# An antibody Fv against a DUF1376 protein

The target is a DUF1376 domain-containing protein from Agrobacterium vitis: MSKRLAYHRRYHAEALEGFRGLTLEQRGAYQTILDLIYDNGGPLEYRERWLAGQLNCSVRKARSLVTDLVELGKLYVSDDHMIANRRADIELLDARAVYDATSRAAAEREERKRATKHTDFAPAGRHRKN

The starting binder is an antibody Fv: VH: QVQLVQSGAEVKKPGSSVKVSCKASGYTFAFGIVHWVRQAPGQGLEWMGEIFPVKGRTDYNQRFKGRVTITADESTSTAYMELSSLRSEDTAVYYCARTIPGVYNNFDIWGQGTLVTVSS VL: DIVMTQTPLSLSVTPGQPASISCRSSQSLLNDYGIELLHWYLQKPGQSPQLLIYEASNRASGVPDRFSGSGSGTDFTLKISRVEAEDVGVYYCMQTLQYPYTFGQGTKLEIK

Predicted structure:
């Protein structure tokens, strides 16, 4: 799927829940990567130097932030080697379904869709050592 | 096609060590967590520990305190579990399994298992 | 350690009939995000375990819809609406809330 998603509904309580347990830098990286995924219309090819530029940090810092976010279950690397997010996958599929339906209903030209809906994030089930 | 392929069965004497390998294919090995789970004959499943290869971070079940070492080699996409000071009670099938953090599938792919027999 | 207790330990079912397996944990498996970190596996005879249900109620890819999971907190249930011959094996629950990860003792399902 390659259709960019320019905006989506964002519920503040859900977003704050998604940030729980993240450091300030991790939150910044997480939100930036989510926006990159939505703007791309799908998962991102994992390119460390490019991502470091997007995060405005060193390559070492970008690698550390990505690996932390993967370990915490906020991001994943798909079987085809792309950086992705479970909620973003769902939001992008929902946006594509609306786009396809709108295109088929071109004869009904006046109906425009509201913003796509959200789903909650789920961690991968990992916990830090005690 | 995601696969975990383990090394073959081993027969060991008490007091020795065994190292079982788990070769991964079909996914980005560095970013998948590899777990080791054992099953004694006729018994249930026991989690031994895990490794996150990109960070080299390991976590172990303290029941095995100091006897288990889990490592990973990213260049060959292979995880290893070494169990030392073997006892007859360590006779079991040893499995590797993976988790992709963030996809909410825990232990979604398992290796075929490696029988380790410890006998005098 | 979180203790996982399965009941029954053995179950014999006529083909086409339902089956139900209970898993009880010694503490709540609900994480800070409202997700139940409880998963179900089937180990068919001579095979490795395979994931059936993750996070209490979600079917893994390729798992038939006759399998369903439910429950919350400390009490979880796996149901098979119509048992088939290929469902024979040992069913395990597992928690991933905290280290060490722990399994129930298993429930052996047999066909009458």
């Amino acid at each position: 799927m390659s259709k960019r998603l320019a905006y989506h509904r964002r519920y503040h309580a859900e977003a704050l829940e998604g940030f729980r347990g993240l450091t300030l830098e991790q939150r910044g990286a997480y939100q930036t990567i989510l926006d990159l995924i939505y703007d791309n219309g799908g998962p991102l090819e994992y390119r460390e130097r490019w991502l470091a530029g997007q995060l405005n940090c060193s390559v070492r810092k970008a690698r550390s932030l990505v690996t932390d976010l993967v370990e915490l279950g906020k991001l994943y690397v798909s079987d085809d080697h792309m950086i992705a997010n479970r909620r973003a996958d769902i939001e992008l599929l929902d946006a594509r379904a609306v786009y396809d339906a709108t295109s088929r209903a071109a004869a009904e030209r006046e109906e425009r869709k509201r913003a796509t809906k959200h789903t909650d994030f789920a961690p991968a089930g990992r916990h830090r050592k005690n | 096609q995601v696969q975990l392929v383990q090394s073959g069965a081993e027969v060991k004497k008490p007091g020795s060590s065994v190292k079982v390998s788990c070769k991964a294919s079909g996914y980005t090995f560095a970013f998948g967590i590899v777990h080791w789970v054992r099953q004694a004959p006729g018994q249930g499943l026991e989690w031994m520990g895990e490794i996150f290869p990109v960070k080299g971070r390991t976590d172990y079940n303290q029941r095995f305190k100091g006897r288990v070492t889990i490592t990973a080699d990213e260049s060959t996409s292979t995880a290893y579990m070494e169990l030392s000071s073997l006892r007859s009670e360590d006779t079991a099938v040893y499995y590797c399994a993976r988790t992709i953090p963030g996809v909410y599938n825990n232990f979604d792919i398992w290796g075929q298992g490696t029988l380790v027999t410890v006998s005098s | 350690d979180i203790v996982m207790t399965q009941t029954p330990l053995s179950l014999s079912v006529t083909p086409g009939q339902p089956a139900s397996i209970s898993c009880r944990s010694s503490q709540s498996l609900l994480n800070d995000y409202g997700i139940e970190l409880l998963h179900w596996y089937l180990q068919k005879p001579g095979q490795s375990p395979q994931l059936l249900i993750y996070e209490a109620s979600n079917r893994a890819s390729g798992v038939p819809d006759r399998f369903s999971g439910s429950g919350s907190g400390t009490d979880f249930t796996l149901k098979i609406s119509r048992v088939e011959a290929e469902d024979v094996g040992v069913y395990y629950c597992m928690q991933t809330l905290q280290y060490p990860y722990t399994f129930g003792q298993g429930t052996k399902l047999e066909i009458k």

The site spans target helix residues T67, D68, V70, E71 and R86, strand residues Y76, V77, S78 and H81, and loop residues Y46, G73 and D79. Binder residues are marked heavy or light and numbered sequentially along each chain. Binding has not been measured, and every structure and effect described here is a computed prediction.

At the start, heavy F31, F52 and P101 gather around target V70, while heavy I100 and V103 rest against target Y76. Heavy K55, R57 and R98 pair with the target's acidic side chains, and light E55 pairs with target R86.

## The aromatic residues around target V70

What happens with heavy F31L + F52T, in CDR-H1 and CDR-H2? The mutant is predicted to be severely damaging, and the starting design remains the current lead.

Heavy F31 normally lies against target Y46, T67, V70 and V77, and heavy F52 against target V70 and E71. The mutant cannot be placed reliably on the target. Removing both rings plausibly takes away too much nonpolar surface, although neither change can be blamed alone.

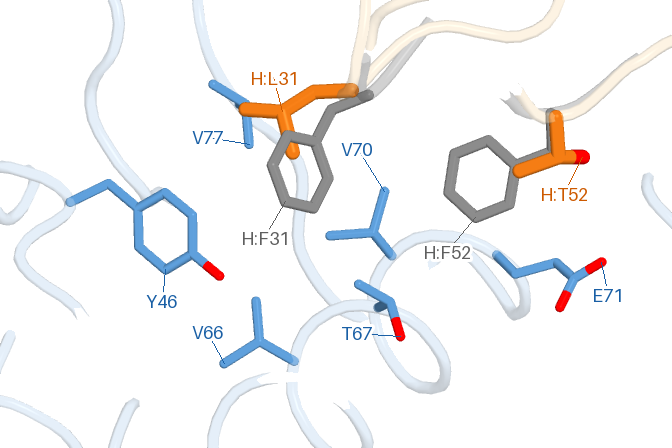
Heavy F31L + F52T is laid onto the earlier pose near target Y46, T67, V70, E71 and V77, with old side chains gray, new ones orange and target residues blue. Dashes in these pictures mark polar contacts in a single prediction; the text goes by what most predictions agree on, which may be fewer bonds.

## The light chain loops

How does an acid fare in CDR-L3, with light L97D? It is predicted to be tolerated, without benefit, and is not kept. Neither leucine nor aspartate makes a lasting contact with the target, which may be why such different chemistry matters so little.

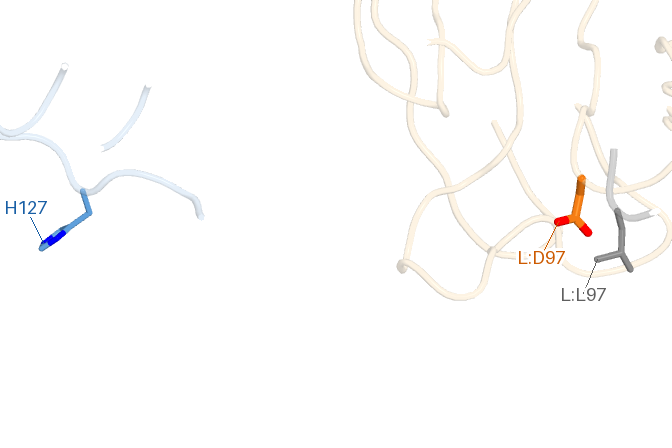
Light L97D is shown with target H127.

And a ring at that position, in light L97Y + Q98N? The predicted effect is again neutral, so the current lead stands. Neither position engages the target consistently before or after. With leucine, aspartate and tyrosine all accepted, light position 97 appears permissive.

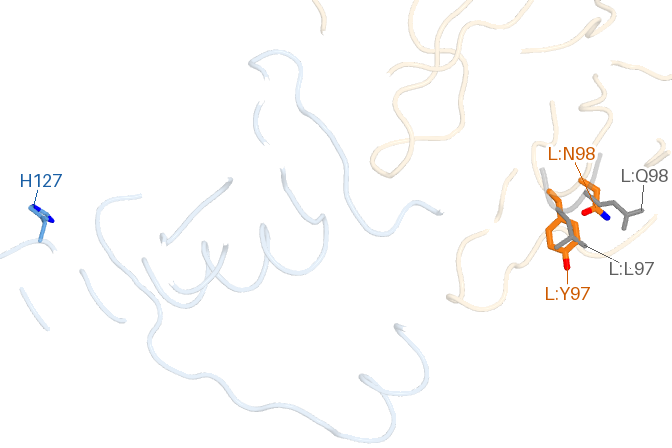
Light L97Y + Q98N is shown with target H127.

What about light Y33E, in CDR-L1? This change is expected to enhance affinity, and the mutant becomes the current lead.

The tyrosine forms a hydrogen bond with target K74, and the glutamate replaces it with a salt bridge. A negative charge probably complements the lysine's positive charge better than a neutral hydroxyl does.

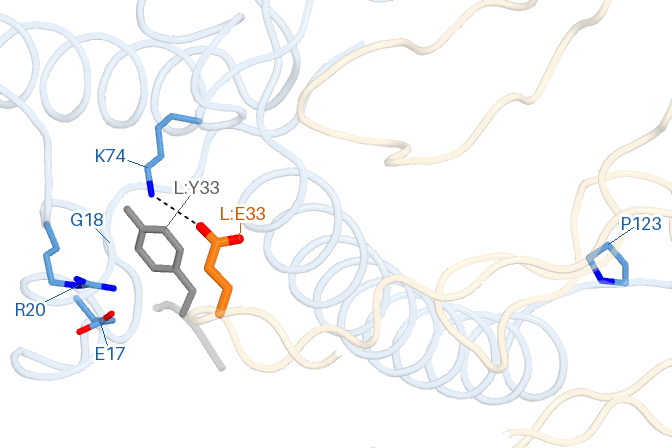
Light Y33E is shown with target K74, E17, G18, R20 and P123.

## Around target E71, Y76 and R86

What follows from heavy F52H + V103Y, in CDR-H2 and CDR-H3? The pair is predicted to be tolerated, but offers no advantage and is not carried forward.

The histidine still touches target E71 but gives up V70. The tyrosine lies against target Y76 and R86, and a backbone hydrogen bond to R86 passes from heavy position 103 to heavy G102. The binder also shifts: heavy T28 loses target V77, heavy F31 loses target T67, and heavy K55 loses its salt bridge to target E71. The gains and losses may roughly cancel.

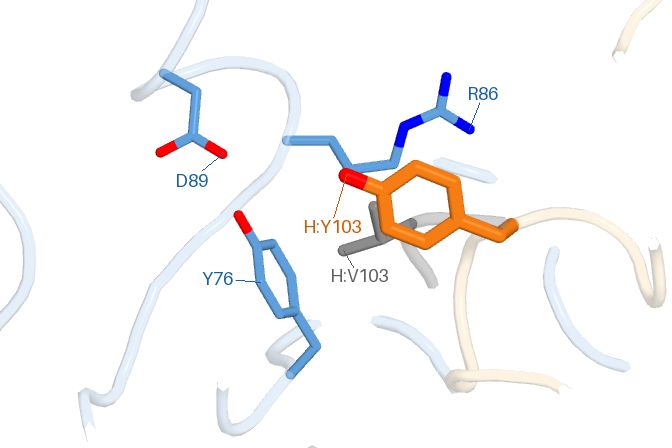
Heavy V103Y is shown with target Y76, R86 and D89, with the old binder laid onto the new pose.

Does light I35T, in CDR-L1, make a difference? Predicted affinity is essentially unchanged, and the current lead stays. The isoleucine only grazes target R86 and the threonine has no regular partner, so there seems little to lose. Heavy Y104 comes to rest against target R86, with no evident net benefit.

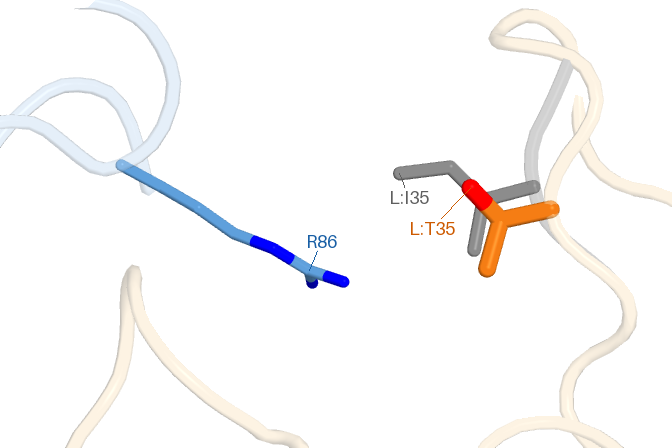
Light I35T is shown with target R86.

Suppose the change is heavy R57I, in CDR-H2? The predicted effect is negative, and arginine is retained. It forms a salt bridge with target E71, whereas isoleucine scarcely reaches that residue. A short, nonpolar side chain cannot supply the charge pairing, which likely accounts for the loss.

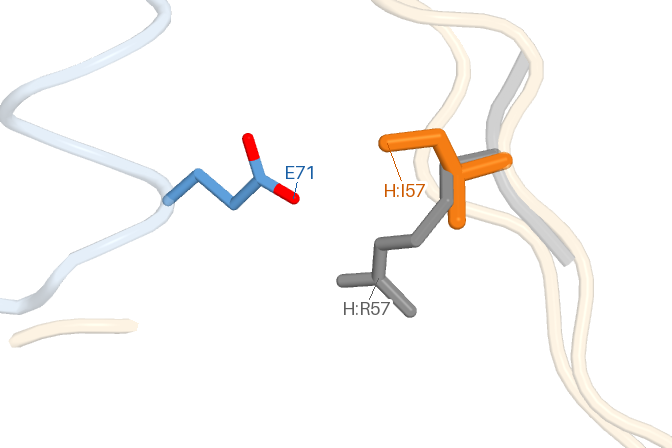
Heavy R57I is shown with target E71.

How does a bulkier choice, heavy R57W, compare with the current lead? It is expected to reduce affinity sharply and is discarded. The salt bridge to target E71 is no longer possible, and no dependable binding arrangement emerges. Both replacements point to a need for positive charge here, and the rigid indole may also be hard to accommodate.

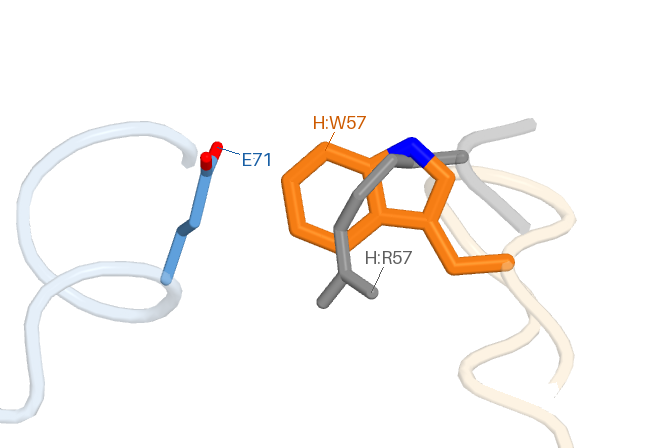
Heavy R57W is shown with target E71.

What if several loops change together, with heavy Y27L + F52W + I100F and light N58D? The combination is predicted to be highly damaging, and none of it is kept.

In the current lead, heavy Y27 in CDR-H1 meets target D79, heavy F52 meets target V70 and E71, and heavy I100 in CDR-H3 meets target Y76. Light N58, in CDR-L2, has no stable contact. The mutant's placement is too uncertain to reveal new contacts. Enlarging two packed side chains could crowd the interface, but the cause cannot be isolated.

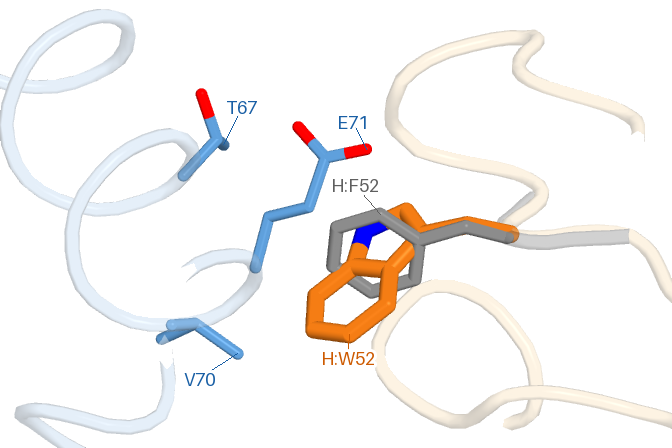
Heavy F52W is laid onto the earlier pose beside target T67, V70 and E71.

What does heavy G102L do in the middle of CDR-H3? Its predicted effect is strongly negative, so glycine stays.

The glycine just brushes target G73, L75 and R86, and with leucine no convincing complex is predicted. There may be no room for a side chain, or the loop may need backbone angles that glycine adopts most easily. A residue with only faint contacts can still be hard to replace.

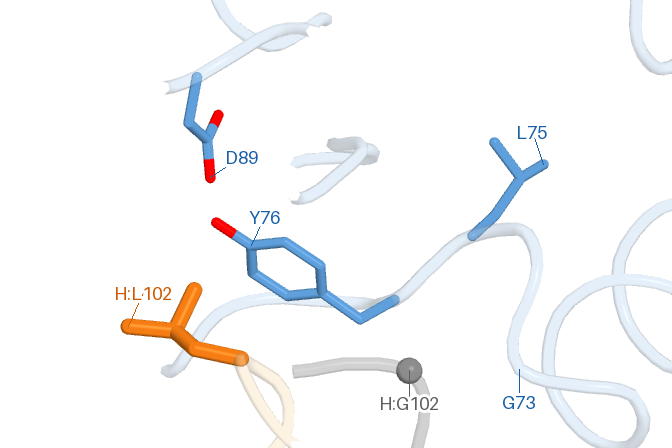
Heavy G102L is laid onto the earlier pose near target G73, L75, Y76 and D89.

## Around target S78 and the interface rim

Where does heavy T28N + Y104Q, in CDR-H1 and CDR-H3, take the design? The pair is predicted to be advantageous and joins light Y33E in the current lead.

The threonine touches target V77 and hydrogen bonds to target H81. The asparagine instead bonds to the backbone of target S78, while its own backbone bonds to target D79. Heavy Y27 loses its contact with that aspartate, and heavy position 104 has no persistent contact in either form. The new hydrogen bonds are a reasonable explanation, but the two changes are not tested separately.

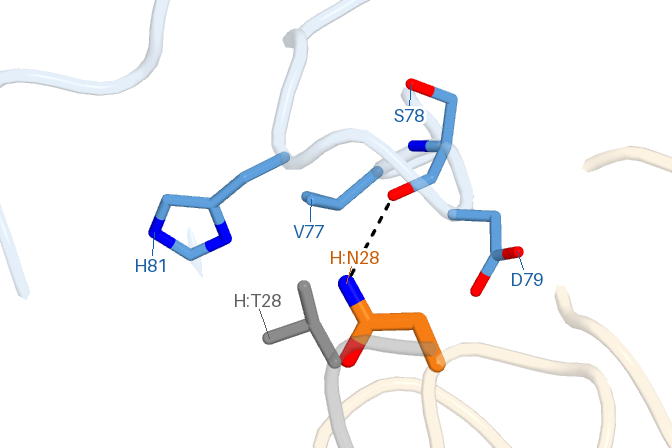
Heavy T28N is shown with target V77, S78, D79 and H81.

What happens when heavy N28T + light E33Y restores two starting residues? This is expected to reduce affinity, and the current lead is unchanged.

Heavy T28 regains target V77 but lacks the bonds to S78 and D79, and light Y33 only skims target K74 where the glutamate forms a salt bridge. Heavy Q104 is still present, so it is evidently insufficient to sustain the current lead's predicted advantage.

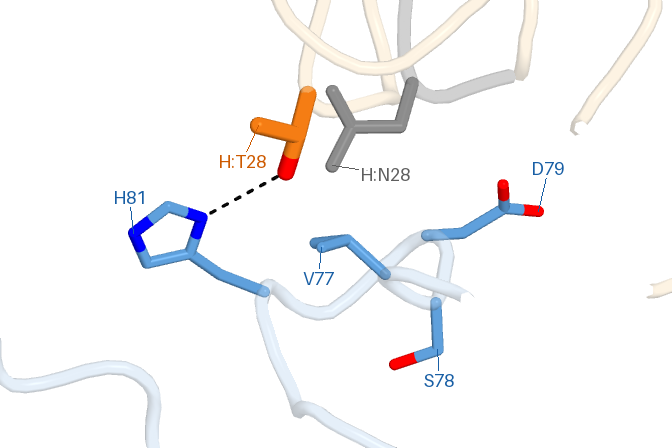
Heavy N28T is shown with target V77, S78, D79 and H81.

How about light I35T + Y99A, in CDR-L1 and CDR-L3? The predicted effect is positive, and both changes enter the current lead.

Neither position holds a contact with the target before or after, so contacts do not explain the gain. Light I35T alone is neutral in an earlier background, which hints at light Y99A or the combination without settling the matter.

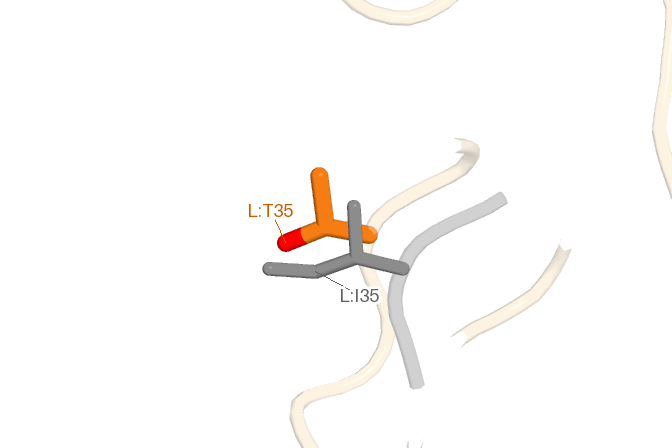
Light I35T is shown, with no target residue near enough to draw.

## Along the target helix at T67

What comes of heavy K55N, in CDR-H2? The change is predicted to be damaging, and lysine stays.

The lysine lies against target T67 and forms salt bridges with D68 and E71. Asparagine keeps the T67 contact but offers only a hydrogen bond to E71. Heavy R57 gains packing against target E71 and light E55 gains a salt bridge with target R86, yet these apparently do not compensate. The acidic patch seems to favor a positive charge over a neutral amide.

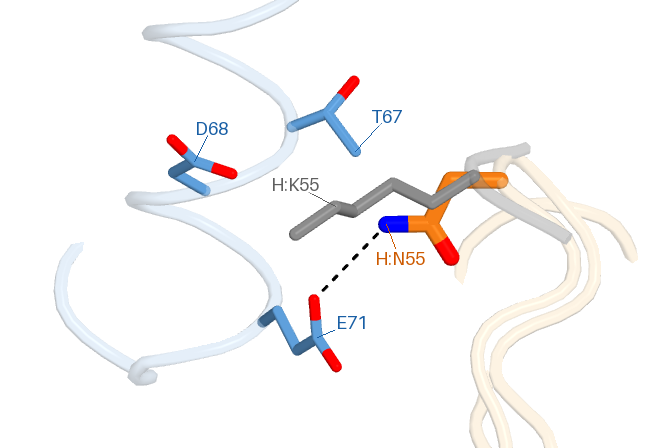
Heavy K55N is shown with target T67, D68 and E71.

And what of smaller side chains across CDR-H1, CDR-H2 and CDR-L1, with heavy F31L + I33T + V54A and light E33D? The mutant is expected to enhance affinity and becomes the current lead.

Heavy L31 keeps target V70 and V77 and trades Y46 for T67. Heavy A54 hardly reaches target T67, which the valine rests against, while heavy F52 now touches it. Heavy K55 gains packing against target E71, and heavy V2 against target D79. Heavy position 33 has no regular contact either way.

There are losses too: light D33 lacks the salt bridge to target K74, heavy N28 loses its bond to target S78, and heavy V103 its backbone bond to target R86. Smaller side chains may let their neighbors settle against the helix, but no single change earns the credit. Leucine is evidently acceptable at heavy position 31 in this setting, with heavy F52 intact.

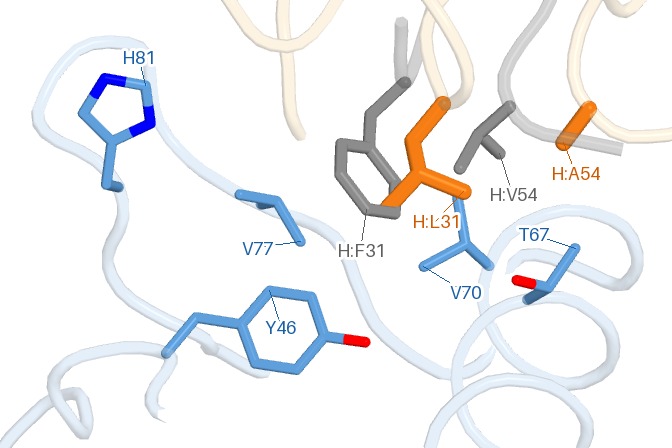
Heavy F31L + V54A is shown with target Y46, T67, V70, V77 and H81.

## The whole interface

This mutant is the best design overall: VH: QVQLVQSGAEVKKPGSSVKVSCKASGYNFALGTVHWVRQAPGQGLEWMGEIFPAKGRTDYNQRFKGRVTITADESTSTAYMELSSLRSEDTAVYYCARTIPGVQNNFDIWGQGTLVTVSS VL: DIVMTQTPLSLSVTPGQPASISCRSSQSLLNDDGTELLHWYLQKPGQSPQLLIYEASNRASGVPDRFSGSGSGTDFTLKISRVEAEDVGVYYCMQTLQAPYTFGQGTKLEIK

It carries heavy T28N + F31L + I33T + V54A + Y104Q and light Y33D + I35T + Y99A. Together these are predicted to be strongly advantageous over the start, and the interface is modelled with confidence.

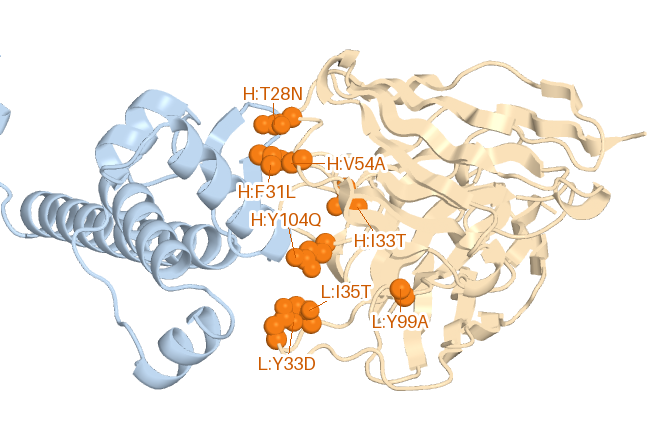
The final complex shows the target in pale blue, the binder in pale orange and side chains that differ from the start as orange spheres.

So what does this target want? The predictions favor complementary charges: heavy K55 facing target D68 and E71, and heavy R57 facing E71. Heavy R98 with target D79 and light E55 with target R86 complete the pattern, though neither is varied. An acid at light position 33 is favored over tyrosine, although the best design does without its salt bridge.

They also favor nonpolar packing, with heavy L31 and F52 covering the patch of target T67, V70 and V77, and heavy P101 against target Y76. Heavy V2 and Y27 add contacts at target D79, and asparagine at nearby heavy position 28 is favored in combination with other changes. The predictions argue against removing the charge of heavy K55 or R57, replacing both rings at heavy positions 31 and 52 with smaller groups, or putting a bulky side chain at heavy G102.